# Mutations in a minibinder against a Helicobacter protein

The target was the organic solvent tolerance-like N-terminal domain-containing protein from Helicobacter.

Target sequence: MTHTLLKLMPILLLCAFAWGKEEVLQVSAKNFQSDMKKGITELNGEVVVTKGGDTLWADKVIIETDKKNRPQKYTAIGNVRFHTKMPDKEMKGKAKKAIYDVAKDEYQLIDNAMIEEIGKQNTIKGNVIVFNPQTQEASIKGSNQKPGVITFIIEDKKQDQ

Starting binder sequence: GLLFEVIHNGEVIEATPDFPGGSNIARKRKNNIVIEILRTDDGLRIRFYKDGELVEKMDVKEQ

Co-folded model of the target and the binder:
Amino acid sequence: MTHTLLKLMPILLLCAFAWGKEEVLQVSAKNFQSDMKKGITELNGEVVVTKGGDTLWADKVIIETDKKNRPQKYTAIGNVRFHTKMPDKEMKGKAKKAIYDVAKDEYQLIDNAMIEEIGKQNTIKGNVIVFNPQTQEASIKGSNQKPGVITFIIEDKKQDQ
Amino acid sequence: GLLFEVIHNGEVIEATPDFPGGSNIARKRKNNIVIEILRTDDGLRIRFYKDGELVEKMDVKEQ
Repeated sequence: MTHTLLKLMPILLLCAFAWGKEEVLQVSAKNFQSDMKKGITELNGEVVVTKGGDTLWADKVIIETDKKNRPQKYTAIGNVRFHTKMPDKEMKGKAKKAIYDVAKDEYQLIDNAMIEEIGKQNTIKGNVIVFNPQTQEASIKGSNQKPGVITFIIEDKKQDQ
Repeated sequence: GLLFEVIHNGEVIEATPDFPGGSNIARKRKNNIVIEILRTDDGLRIRFYKDGELVEKMDVKEQ
């Protein structure tokens, strides 16, 4: 039991410590499958992806690379959650599926999608949410059955009486 | 469509961007909470007030 965890942890440590100061993409999963001809790598089982202060969790992640083996598209499938930590705000989200397009620097959250600003607990929910972290713009689409919903939680000031 | 909600002390206040009479403003008041939606050239401007004070704001681009 502990042997399997130790093997995964050394792989993560090698990625983290190789160059010290740079933010390093770190990945853990139960298994990895790669098709070098198609440029497709599949990560299966309790997938965790980290880079800097950002973390993504999913049941499965597919990484598509170009002919120079550079990542172009990440697809996360199943119980997708993410947390992003910036100097002045933190956000988390969930969906059944998420797509990150490297060239567009654009996230797409699909199927029961939600993004929440931590601390304020304000939320955006929809069937599809497209988010650009550079512009902080979001596009929200509902489904035939439900509108897109934007929710703010407003609390009274803390009263320690 | 879009739906804007405020949850305050377990109460839900909801507003939609419906603009009666051709106005550019839709307001929903409940208790001490006001949701104000302004129609702009390229979208919506939403303001949330508690006790007359602005407590949250956002702008939405309609695609």

All structures and binding outcomes described here were computed rather than measured.

## F4N

The first candidate replaced F4, which lay in the binder's first strand against target I150, with asparagine. The prediction was a loss in affinity, so the starting design remained the current lead. No reliable complex emerged, and a small polar amide was probably a poor partner for the target's hydrocarbon side chain.

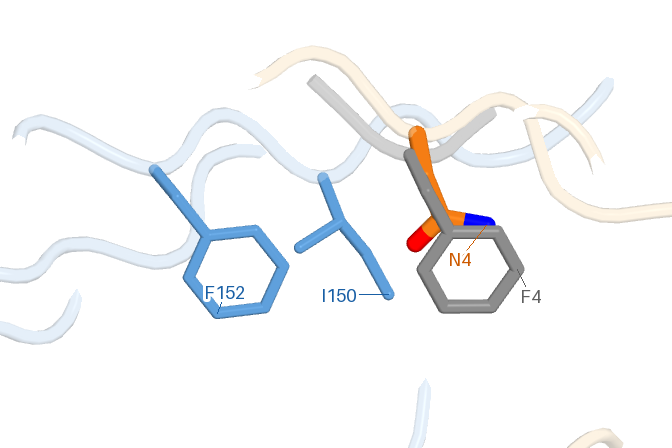
F4N beside target I150 and F152, with the old side chain gray, the new one orange and target residues blue. Throughout, dashed lines are the polar contacts of just the one model drawn; the text counts only contacts that most of the models share.

## G1M and K50Y

Binder G1 made a backbone hydrogen bond with target G148, while K50, in the fifth strand, bonded to the target's E155 backbone and formed a salt bridge with its D156. Together, G1M and K50Y were predicted to compromise binding. The binder's placement became uncertain. Losing the lysine's charge may have mattered, but either mutation could have been responsible.

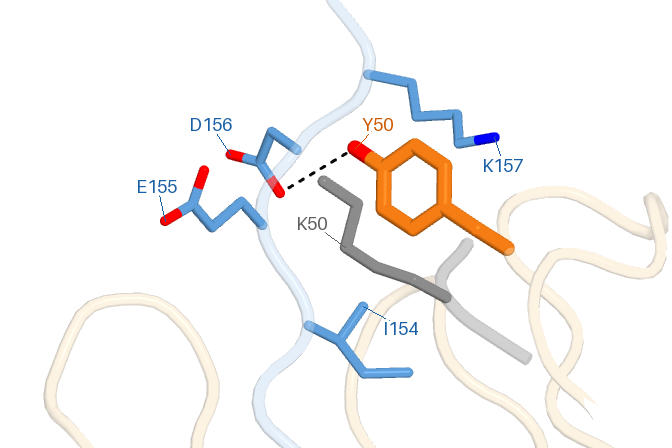
K50Y with target I154, E155, D156 and K157.

## F4W and M58G

F4W enlarged a side chain touching target I150, and M58G removed one that reached from the sixth strand to target I150 and F152. In the model, this mutant looked like a step backward. It had no dependable bound structure. Glycine plausibly left a gap and loosened the strand, although the tryptophan could also have contributed.

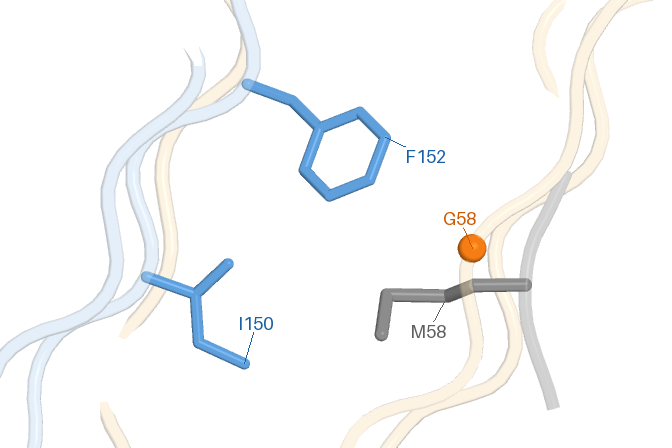
M58G with target I150 and F152.

## K50M

K50M altered only the lysine that engaged target E155 and D156. With this mutation, the binder was expected to bind less tightly. Its contacts could not be assigned, but methionine is an uncharged side chain of similar length, suggesting that this acidic loop of the target favored a positively charged hydrogen bond donor.

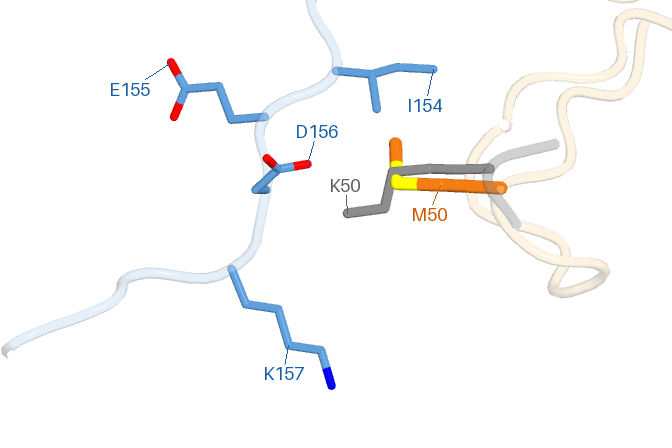
K50M laid onto the earlier design's pose, near target I154, E155, D156 and K157.

## E5L

Leucine replaced binder E5, which paired through its backbone with target I150 and F152, rested on target V149 and T151, and hydrogen-bonded to that threonine. The calculation pointed to lower affinity. No trustworthy pose resulted. Leucine has no polar tip, so the missing bond to target T151 was a likely cause.

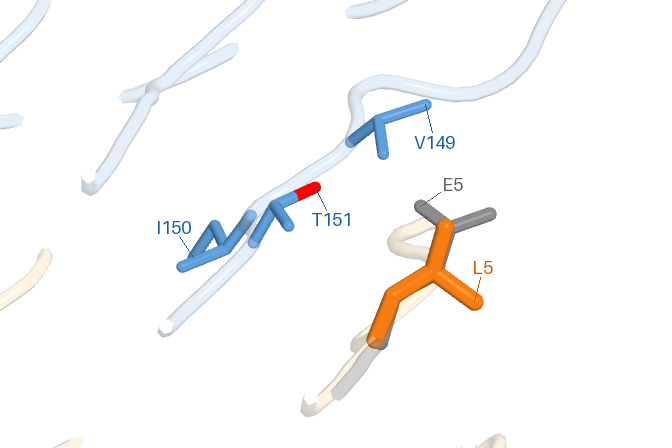
E5L with target V149, I150 and T151.

## L3Q

Binder L3, changed here to glutamine, lay against target P147 and V149 and made backbone bonds with target G148 and I150. The mutation was predicted to impair binding. The model gave no clear arrangement of the two chains, perhaps because a polar amide suited the proline and valine surface less well than leucine.

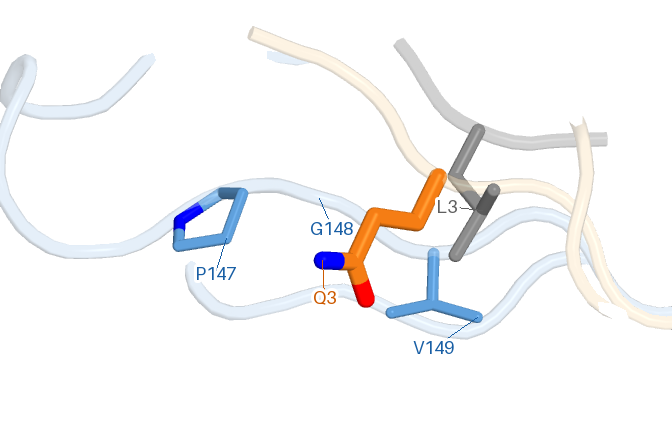
L3Q with target P147, G148 and V149.

## E56T

E56T shortened a sixth-strand residue that formed a salt bridge with target K120 and leaned on target F152. Computationally, the mutant looked like a setback, and the starting design was still the current lead. The new contacts were unresolved, but threonine presumably lacked the reach and charge to engage the lysine.

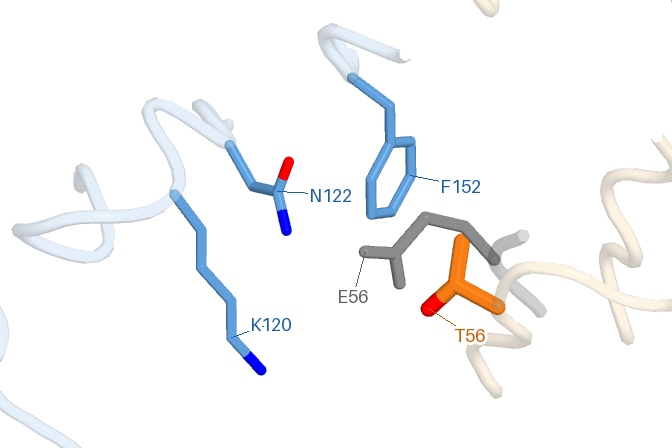
E56T with target K120, N122 and F152.

## F4I

F4I exchanged the aromatic ring resting on target I150 for a branched aliphatic side chain. The binder was now expected to bind more tightly, and this candidate became the current lead.

I4 only grazed target I150, but binder L2 gained a contact with that residue, and binder Q63 met target K141. Isoleucine favors strands and is hydrophobic yet more compact than phenylalanine, so it may have helped its neighbors settle against the target.

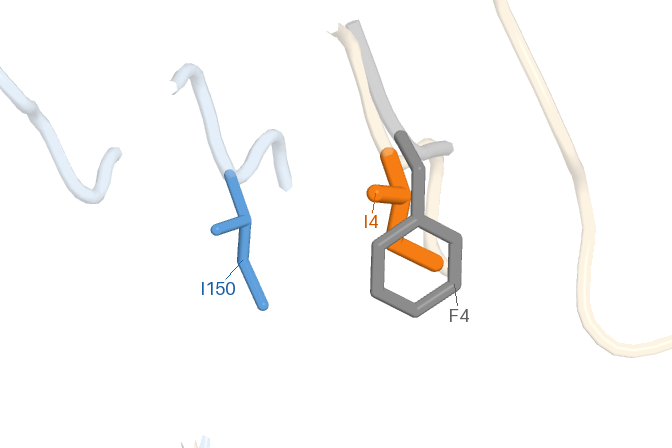
F4I beside target I150.

## E56A and E62Q

E56A removed the glutamate that contacted target K120 and F152, while E62Q neutralized a binder loop residue with no steady partner on the target. The computed result was a loss in affinity.

A56 still touched target F152 but made no salt bridge, and Q62 remained unengaged. Binder I7 gained target I153, while K50 lost its bond to the target's E155 backbone. The missing salt bridge was a plausible cause, consistent with E56T, although E62Q could not be excluded.

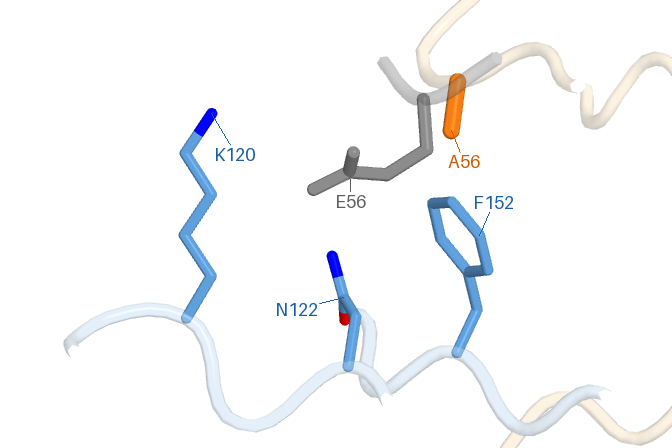
E56A with target K120, N122 and F152.

## L2I and V6I

Two first-strand residues became isoleucine: L2, which touched target G148 and I150, and V6, which touched target I154. The pair was predicted to weaken binding.

I2 retained only target I150, and I6 stayed on target I154. Binder I33, K50 and Q63 lost their respective contacts with target I154, E155 and K141. Small changes in shape may have shifted the whole sheet, though their effects could not be separated.

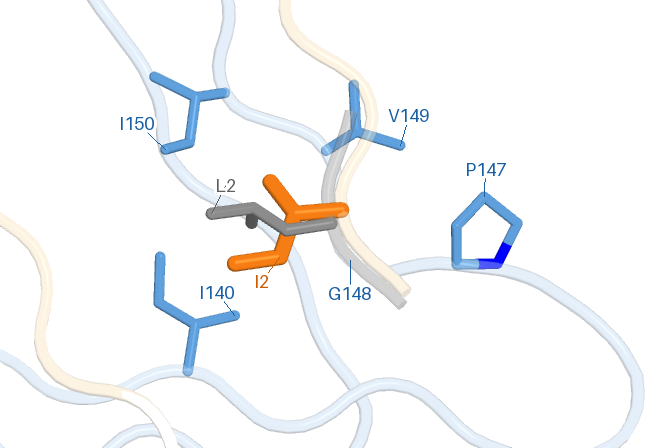
L2I with target I140 and P147 through I150.

## H8F

Binder H8, in the first strand, lay against target I154 and hydrogen-bonded to target D156. Its replacement by phenylalanine looked unfavorable in the prediction.

F8 touched both residues but could not make the hydrogen bond, and binder K50 lost its bond to target E155. Binder I7 gained a contact with target I153, and Q63 a hydrogen bond to target S139, but these apparently did not offset the lost polar interactions at the acidic loop.

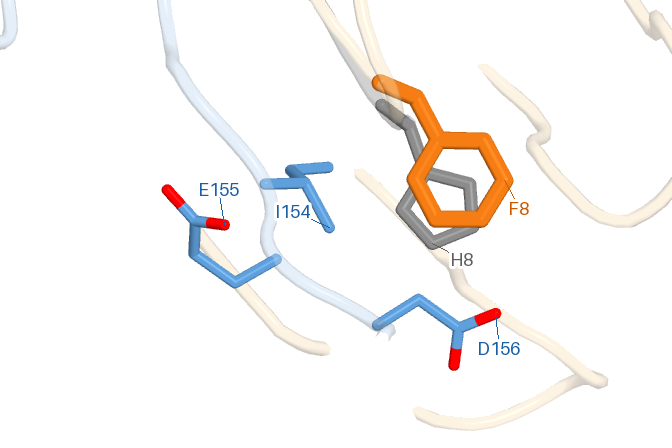
H8F with target I154, E155 and D156.

## I33D and D59R

I33D placed a charge at a fourth-strand position touching target I154, and D59R reversed the charge of a sixth-strand residue that only brushed target A138. With both, tighter binding was expected, and they joined F4I in the current lead.

R59 formed a salt bridge with target E137, whereas D33 had no lasting target contact. Binder N9 gained hydrogen bonds to the backbones of target I154 and D156, and V6 moved from target I154 to F152. Binder E5 left target V149, and F48 left target F152. Turning repulsion into attraction near target E137 was a reasonable explanation, but neither mutation was tested alone.

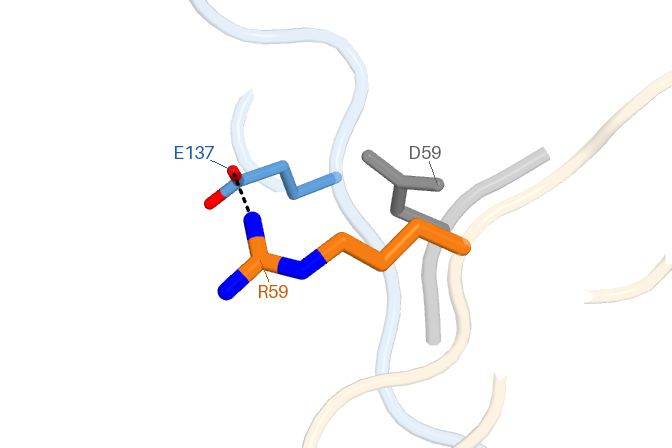
D59R beside target E137.

## E62F

E62F put an aromatic ring at a loop position near the binder's C-terminus that had no persistent target contact. The prediction was a large loss in affinity. The binder could not be placed reliably, and the earlier contacts did not explain why. The loop may have needed a negative charge or tolerated bulk poorly.

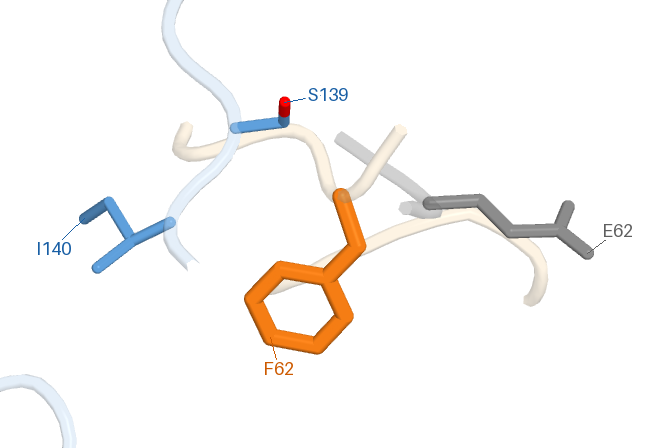
E62F laid onto the earlier design's pose, near target S139 and I140.

## L3Y and V55T

L3Y enlarged the leucine on target P147 and V149, and V55T added a hydroxyl to a sixth-strand residue that scarcely reached target I154. Binding was predicted to be severely compromised, and no convincing complex was obtained. Taken with L3Q, this suggested a preference for leucine at binder position 3, although V55T might have shared the blame.

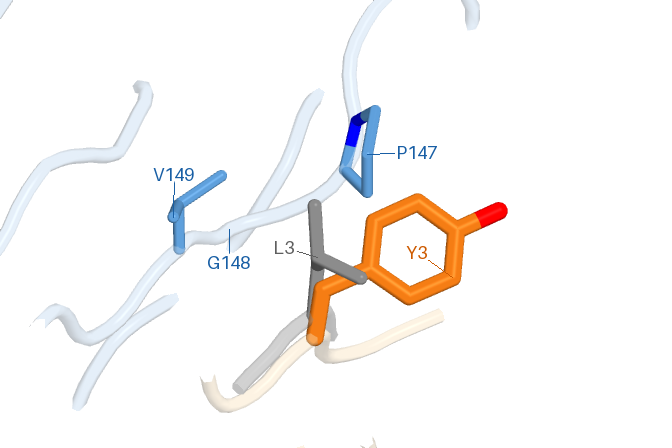
L3Y with target P147, G148 and V149.

## E56I

In the current lead, E56 hydrogen-bonded to target N122 and lay against target F152 and I154. The modelled E56I mutant looked like a large step backward. Its bound position was uncertain. Like threonine and alanine, isoleucine lacks a long arm ending in a carboxylate, which was probably needed to reach target K120 and N122.

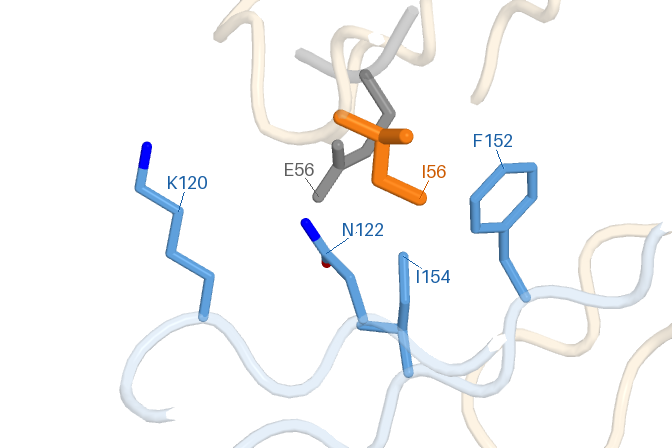
E56I with target K120, N122, F152 and I154.

## V6I

V6I was next made alone, adding one carbon to a valine that now rested on target F152. The binder was expected to bind far less tightly.

I6 contacted target I154 instead, while binder F48 switched from target I154 to F152. Binder E56 lost target I154 and M58 lost target F152, although I4 and E5 gained target I150 and V149, respectively. The extra bulk seemed to disturb a closely fitted hydrophobic cluster.

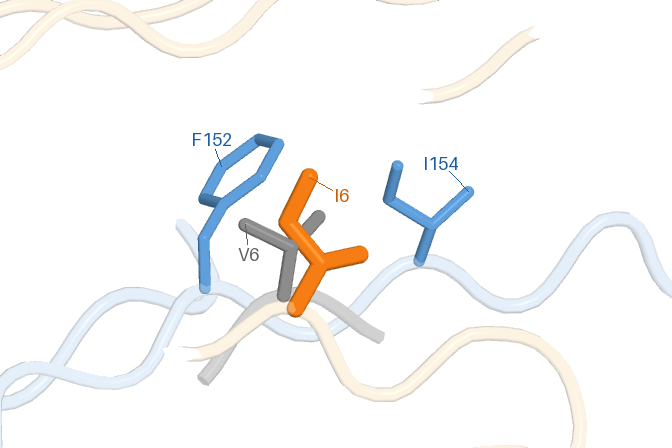
V6I with target F152 and I154.

## H8V and V60Y

H8V removed the histidine that engaged target I154 and D156, and V60Y enlarged a sixth-strand valine lying on target I140. The calculation indicated a steep fall in affinity and gave no well-defined complex. A lost hydrogen bond, crowding by the tyrosine, or both could have accounted for it.

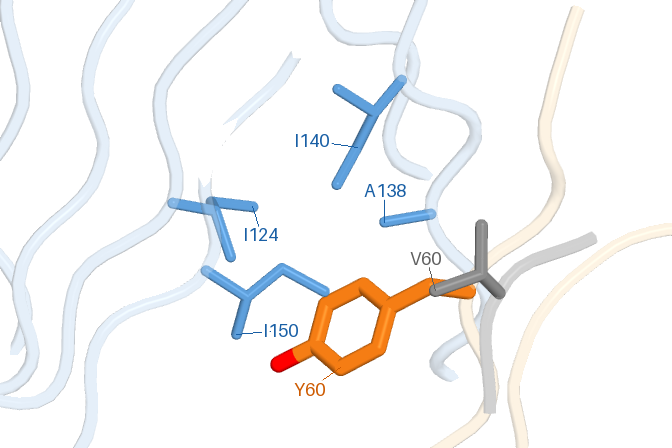
V60Y with target I124, A138, I140 and I150.

## R59K

Lysine replaced the arginine that formed a salt bridge with target E137. Predicted binding was essentially untouched, and the current lead kept R59. K59 preserved the bridge and lay against the glutamate, although binder K61 lost its own bridge to it. Either positive side chain appeared to serve here.

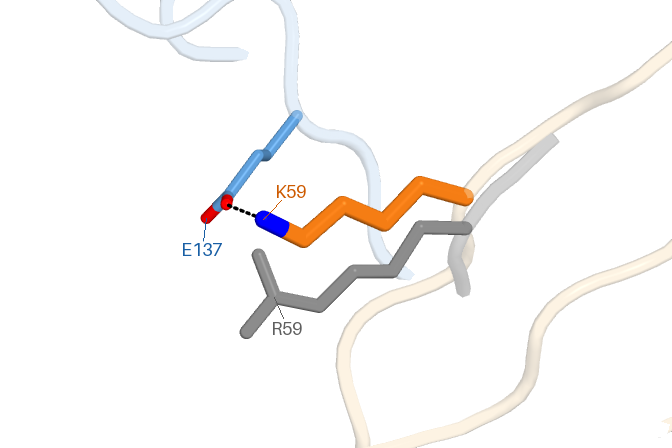
R59K beside target E137.

## E62D

E62D shortened by one carbon the loop glutamate that had no steady contact with the target. The mutant looked like an improvement in predicted binding and became the current lead. D62 made only glancing contact with target S139, too little to explain the gain. A preference for a short acidic side chain would fit this result and those of the E62Q and E62F candidates.

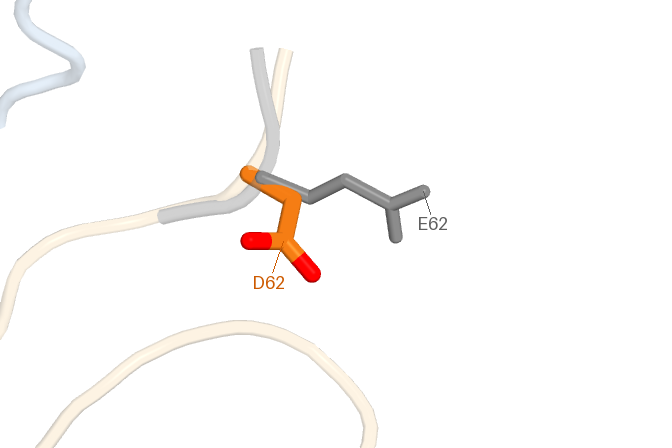
E62D, with no target residue close enough to be drawn.

## F4I, I33D, D59R and E62D together

The best design carried these four mutations and was predicted to bind far better than the start, with a confidently modelled interface.

Final binder sequence: GLLIEVIHNGEVIEATPDFPGGSNIARKRKNNDVIEILRTDDGLRIRFYKDGELVEKMRVKDQ

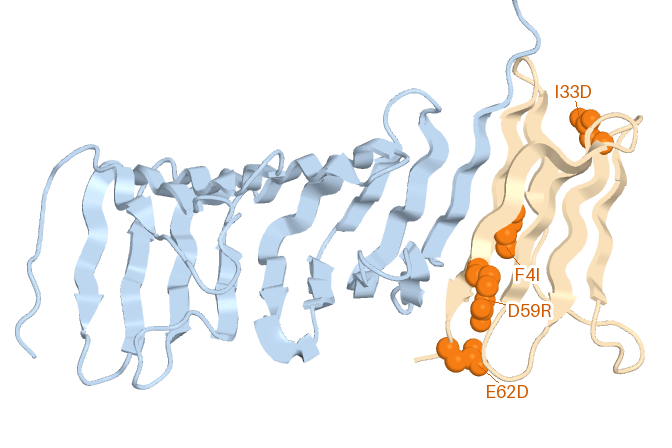
The final complex, with the target pale blue, the binder pale orange and side chains that differ from the start as orange spheres.

## What the predictions favored

The predictions favored a binder whose first strand paired with the target from G148 to I154, through backbone bonds at binder positions 1, 3, 5, 7 and 9. Alongside this pairing, binder L2, V6, I46, F48, M58 and V60 covered a hydrophobic surface formed by target I124, I140, I150, F152 and I154. Fit appeared to matter more than size, with leucine preferred at binder position 3, isoleucine at 4 and valine at 6.

Around that core, the favored side chains were polar and complementary: E5 for target T151, H8 and K50 for target D156, E56 for target K120 and N122, and arginine or lysine at 59, alongside K61, for target E137. Aspartate did best at binder position 62, while the separate value of D33 remained unknown.

The predictions argued against replacing these polar residues with hydrophobic ones, placing amides at binder positions 3 or 4, and adding bulk at 6 or 62. Glycine at 58 and tyrosine at 3 or 60 were also suspect, though each was tested only alongside another mutation.